Interviewer: The target is molybdenum cofactor biosynthesis protein B, and the site is a largely helical surface rich in acidic residues.

The target's sequence is: MKAGVLTVSDKGARGEREDLSGKILMEKLSEAGFEVAAYEIVPDEYEEIVALLVDWADRLQLPLILTTGGTGLSPRDVTPEATRAVLEKEIPGIAETLRAKGLEHTPYSMLSRGLAGIRRKSLIINLPGSPRAVEEAWEVLSPVLRHAIEKIQGSEAECARG

The starting minibinder, of 81 residues, is: SRMARIERIMAAYDPDAADEARALFERVLEEQKEKVAAGEIPPAPEGELSEEMRREMGAQLIELMRRKFREYLEKKRAEQQ

A model of the two together, with the target as the first chain:
Amino acid sequence: MKAGVLTVSDKGARGEREDLSGKILMEKLSEAGFEVAAYEIVPDEYEEIVALLVDWADRLQLPLILTTGGTGLSPRDVTPEATRAVLEKEIPGIAETLRAKGLEHTPYSMLSRGLAGIRRKSLIINLPGSPRAVEEAWEVLSPVLRHAIEKIQGSEAECARG
Amino acid sequence: SRMARIERIMAAYDPDAADEARALFERVLEEQKEKVAAGEIPPAPEGELSEEMRREMGAQLIELMRRKFREYLEKKRAEQQ
Repeated sequence: MKAGVLTVSDKGARGEREDLSGKILMEKLSEAGFEVAAYEIVPDEYEEIVALLVDWADRLQLPLILTTGGTGLSPRDVTPEATRAVLEKEIPGIAETLRAKGLEHTPYSMLSRGLAGIRRKSLIINLPGSPRAVEEAWEVLSPVLRHAIEKIQGSEAECARG
Repeated sequence: SRMARIERIMAAYDPDAADEARALFERVLEEQKEKVAAGEIPPAPEGELSEEMRREMGAQLIELMRRKFREYLEKKRAEQQ
């Protein structure tokens, strides 16, 4: 299964910050048997996020697209809005569960605006920006990702006809 | 330039798609100038889009990419003949 990792960070895109969160995600994905087929660091710019998400879902057909960063309350934080613009279906329970997991460590988790959903046959999930929050989110997501992707990509083979 | 990443993405569909994306950006920049002159939105630094206009650019870019993706698929099918 292929996956993409998109880090949204003004400082990361300028080379002024090491992308620890993106590296953690790529490591976790590889350990879980995913092939990281795409990795980009972009500034907090709406149109660049939109372009990458659409390209990765439509042309590259990546089953899984994980973003990190741009989900807070700053005027520069636009990842959820860009994601909503490209999603065809939202999966509220993923984002709700990620926030609930974060609440175990900080009340500020309730301020996260991350989304999750489906575009064509791609599962797109917004993750928080900090390395620790990314690790916590992965623990919640990893048990269900393969099942979710399989349902999105092909439920038509569920009936056996002897 | 600020459009370099988007143009690179669009070029994977065909060379015309990159030119169309650049033309779209120029049109949205011109629309911004008109709205600033009319007092409808605050000014932005030269060559940059305001937040409102970035949302406008994004919406139009999604539609452009949808059309170019359909053309891309048709071309791939024709190449298999």

How do they meet?

Designer: Binder helices 1 and 3 lie against the site, offering arginines to its glutamates and nonpolar side chains to a patch around target V50 and A51. All structures and binding effects here are computed estimates, untested by experiment.

Interviewer: Each trial mutates the incumbent, the best binder so far. Does Y13F+F69E leave binding intact?

Designer: No, predicted binding is severely impaired. The variant has no reliable placement. Y13F removes the hydroxyl that hydrogen-bonds to target D55, while F69E puts an acid where a ring rests against target D58 and R59. Either could be responsible.

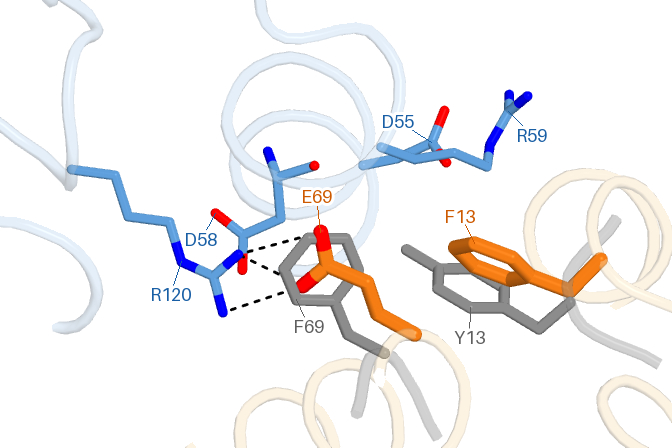
Y13F+F69E near target D55, D58 and R59, with old side chains gray, new ones orange and target residues blue. Dashes in these pictures mark polar contacts in a single prediction; a bond that most other predictions lack is treated as absent in the text.

Interviewer: Does A12E+F69D weaken or strengthen binding?

Designer: It strengthens predicted binding and becomes the incumbent. Binder E12 keeps alanine's contact with target R59 and adds a salt bridge. Binder D69 leaves that arginine, stays against target D58 and pairs with target R120. Both acids find positive partners, though their contributions can't be separated.

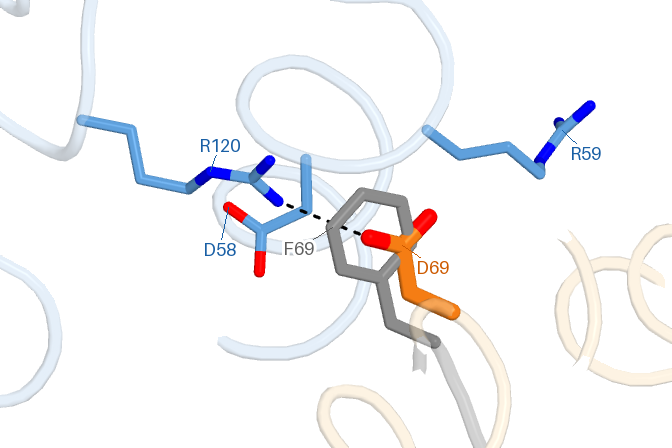
F69D beside target D58, R59 and R120.

Interviewer: Is binding enhanced by R8T+R54W?

Designer: No, it's predicted to fall sharply. No convincing complex emerges. In the incumbent, R8 pairs with target E40 and R54 with target E45, so losing both positive charges plausibly costs attraction to this acidic surface.

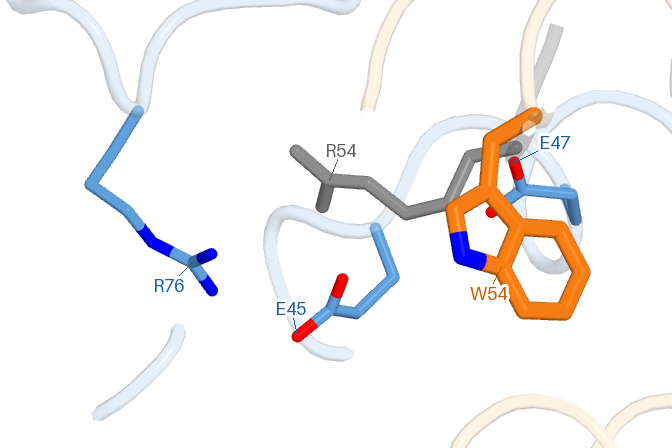
R54W with target E45, E47 and R76.

Interviewer: Does binding survive I6N+R8H intact?

Designer: No, modelled binding is far worse, and the arrangement is uncertain. Binder I6 normally leans on target E47 and E48. Asparagine is more polar, and mostly neutral histidine probably can't replace arginine's salt bridge to target E40.

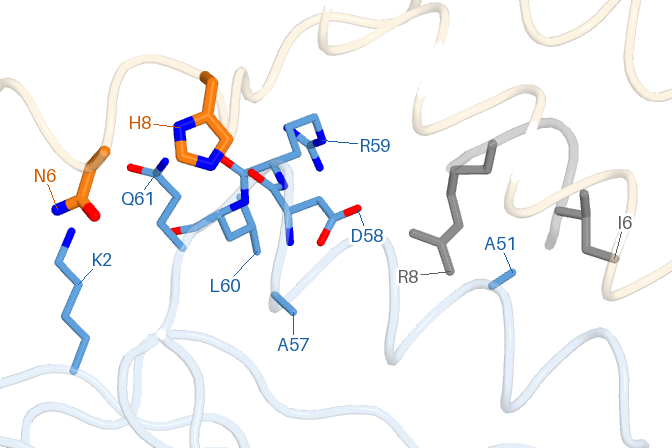
I6N+R8H laid onto the incumbent's pose, with target A51, D58 and R59.

Interviewer: Is binding weaker or stronger with R2Y+Y13S?

Designer: Much weaker, by prediction, with no dependable geometry. The mutations remove the charge that pairs with target E45 and the tyrosine that reaches target D55 and R59. Serine retains a hydroxyl but is probably too short.

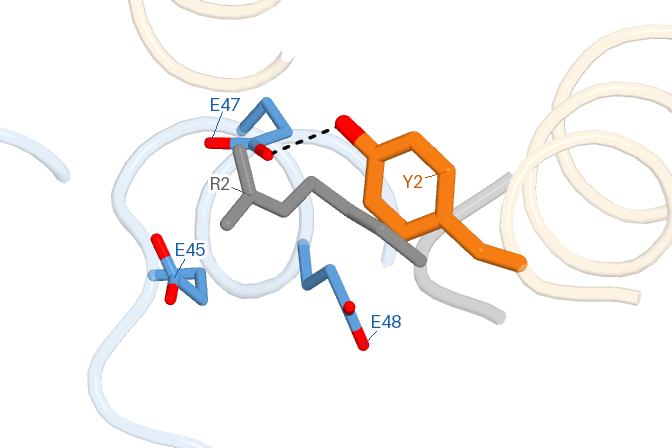
R2Y near target E45, E47 and E48.

Interviewer: Does I62V+R66K enhance binding?

Designer: No, expected binding is greatly diminished. Binder I62 sits against target V50 and A85, and valine may underfill that space. Lysine preserves the positive charge that the incumbent holds near target R119. Without a trustworthy structure, so large an effect from conservative mutations remains unexplained.

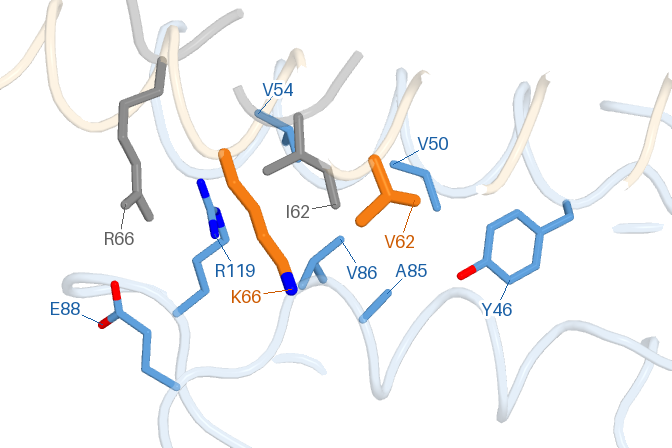
I62V+R66K with target V50, A85 and R119.

Interviewer: Does R5N+I62Y leave binding intact?

Designer: No, predicted binding suffers badly. Binder R5 forms salt bridges with target E40 and E48, hydrogen-bonds to the target's I41 backbone and touches its V42. Asparagine manages only a hydrogen bond to target E48. Binder Y62 reaches target V50, V54, V86 and R119, but binder Y13 loses its bond to target D55. The ring's new contacts apparently can't offset these losses.

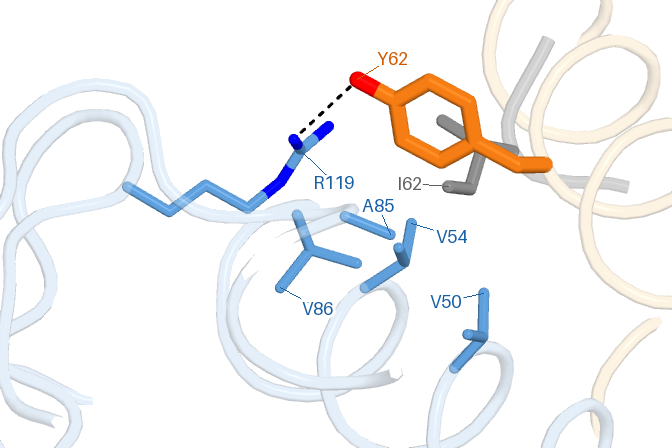
I62Y among target V50, V54, A85, V86 and R119.

Interviewer: Does R2N+D69Y weaken or strengthen binding?

Designer: Neither; predicted binding is about steady, so the incumbent stays. Salt bridges to target E45 and R120 disappear, and binder N2 only grazes target E48. Binder Y69 lies against target D58 and R59, hydrogen-bonding to the former's backbone and to target Q61. Gains and losses may cancel.

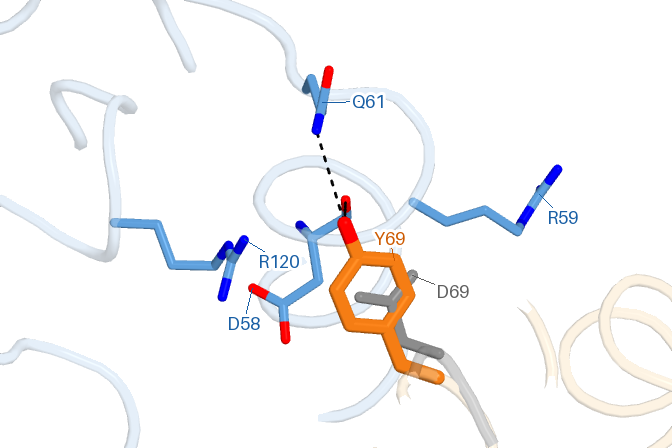
D69Y with target D58, R59, Q61 and R120.

Interviewer: Is binding enhanced by M57F+R66Q?

Designer: Yes, predicted binding improves, and both mutations carry forward. Binder F57 rests on target E47, as methionine does. Binder Q66 merely brushes target D58 and R119, but it removes a positive charge beside that arginine. Relieved repulsion, the new ring or both may help, although binder L61 loosens against target A51.

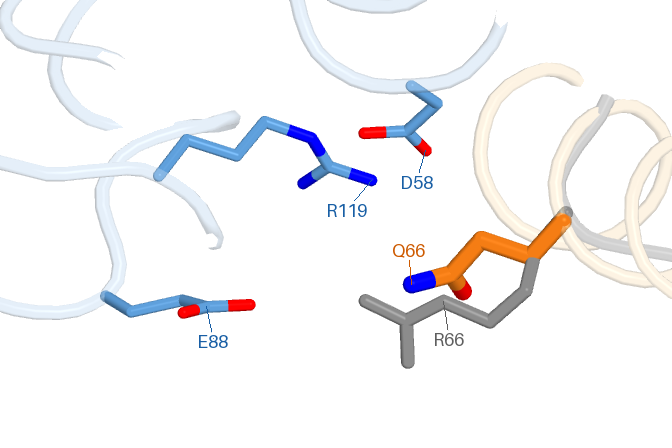
R66Q near target D58, E88 and R119.

Interviewer: Does R2F+A44V preserve binding?

Designer: No, it impairs modelled binding. Binder R2 now pairs with target E45 and E47, whereas phenylalanine only lies against the latter. Binder position 44, in a loop, makes no lasting target contact either way, so the lost charge is the likelier cause, though it isn't isolated.

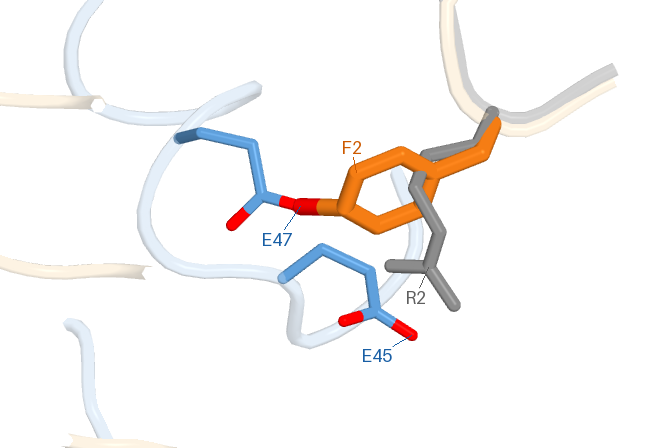
R2F beside target E45 and E47.

Interviewer: Does I9Y+D69E weaken or strengthen binding?

Designer: It's predicted to weaken it. Binder Y9 covers the same target residues as isoleucine: A51, L52 and D55. Binder E69 keeps the bridge to target R120 but brings its charge close to target D58. Elsewhere, binder R8 replaces R5 as the partner of target E40, and binder R2 loses its bridge to target E47. Repulsion or added bulk may unsettle the fit.

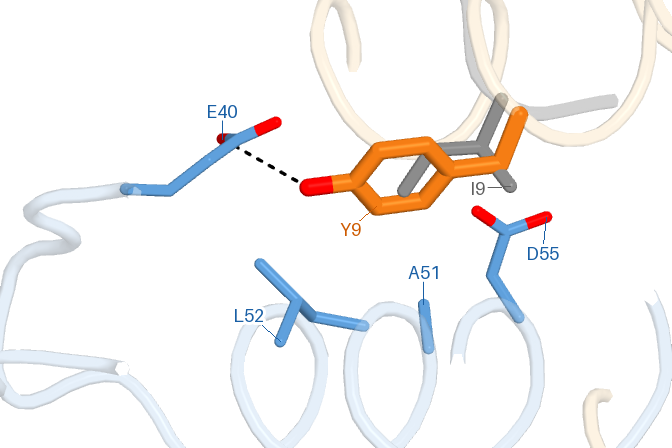
I9Y with target E40, A51, L52 and D55.

Interviewer: Is binding enhanced by E12D+R55W?

Designer: No, computed binding is diminished. Binder D12 still pairs with target R59, and binder W55 meets target Y46 and E81 as arginine does. Binder I6 gains contact with target E48, while binder R5 loses target L52. These shifts don't clearly explain the decline.

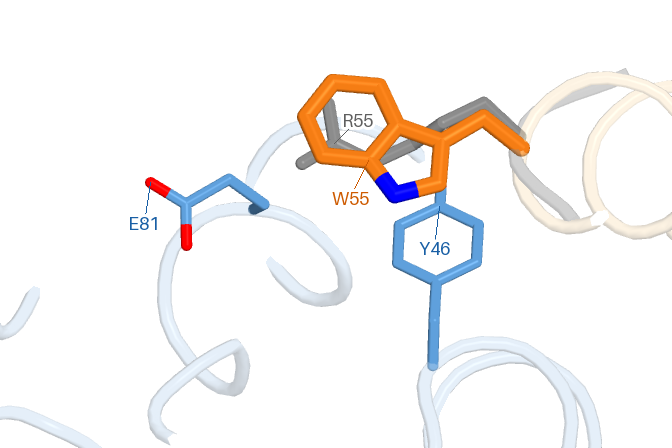
R55W beside target Y46 and E81.

Interviewer: Does R5Y+L61Y leave binding intact?

Designer: No, predicted binding drops steeply, leaving no credible placement. Tyrosine can't reproduce binder R5's salt bridges to target E40 and E48. Binder L61 only skims target E47 and A51, but a larger ring there might crowd the interface.

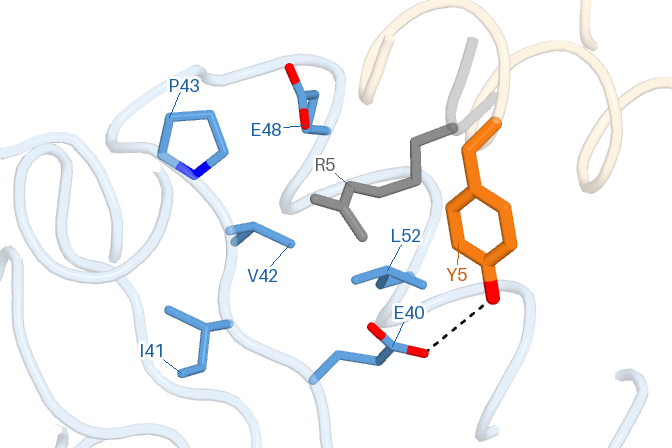
R5Y among target E40, I41, V42 and E48.

Interviewer: Is binding weaker or stronger with G58W+D69R?

Designer: Far weaker in the prediction, with the binder's position unresolved. Binder G58 sits just within reach of target Y46 and V50, where tryptophan may not fit. D69R also turns the partner of target R120 into a like charge.

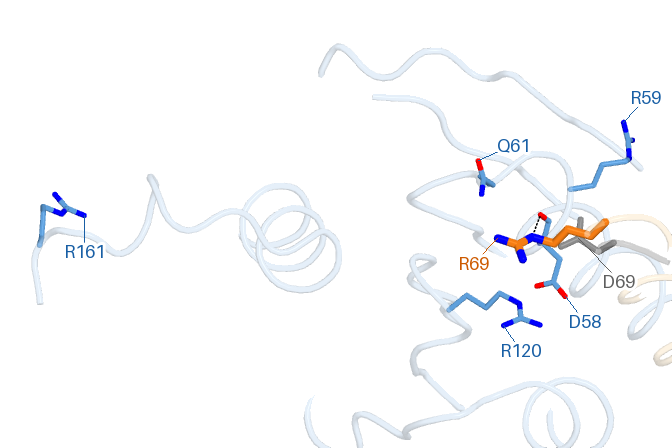
D69R near target D58, R59, R120 and R161.

Interviewer: Does D69A enhance binding?

Designer: Yes, predicted binding is enhanced, and the mutation is kept. Alanine gives up the bridge to target R120 and nestles against target D58 and R59. Binder Y13 gains packing with target D55, and binder I62 with target V54 and V86, although binder E12 loses its bridge to target R59. A small neutral residue may let the helices seat more snugly.

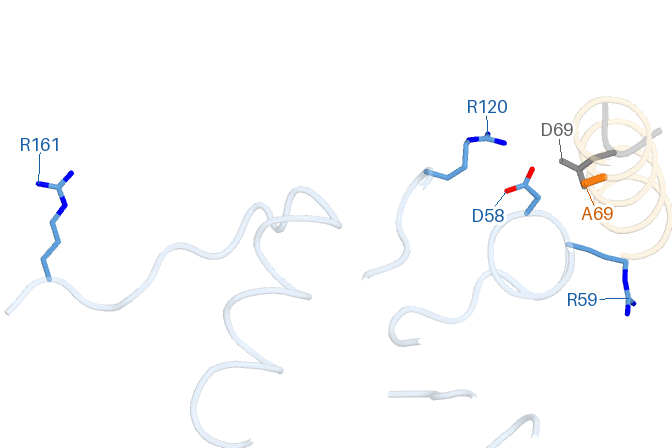
D69A with target D58, R59, R120 and R161.

Interviewer: Which design ranks best overall?

Designer: The one carrying A12E+M57F+R66Q+F69A relative to the start. Its predicted binding is far better, and its interface is confidently modelled.

Its sequence is: SRMARIERIMAEYDPDAADEARALFERVLEEQKEKVAAGEIPPAPEGELSEEMRREFGAQLIELMQRKAREYLEKKRAEQQ

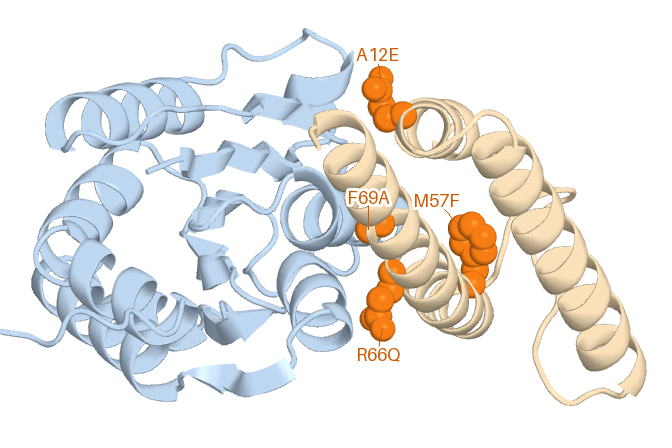
The whole final complex, target pale blue and binder pale orange, with side chains that differ from the start as orange spheres.

Interviewer: What does this target want from a binder?

Designer: The predictions favor arginines at binder positions 2, 5 and 54, facing the target's glutamates. They favor nonpolar I6, I9, I62 and M65 along the target's helices, with binder Y13 hydrogen-bonding to target D55. The best binder also has glutamate at 12, phenylalanine at 57, neutral glutamine at 66 and alanine at 69.

They generally disfavor stripping those arginines, placing like charges together, or adding bulky rings at binder positions 9, 55, 58 and 61. Most of that evidence comes from paired mutations; only the preference for alanine over aspartate at 69 stands alone.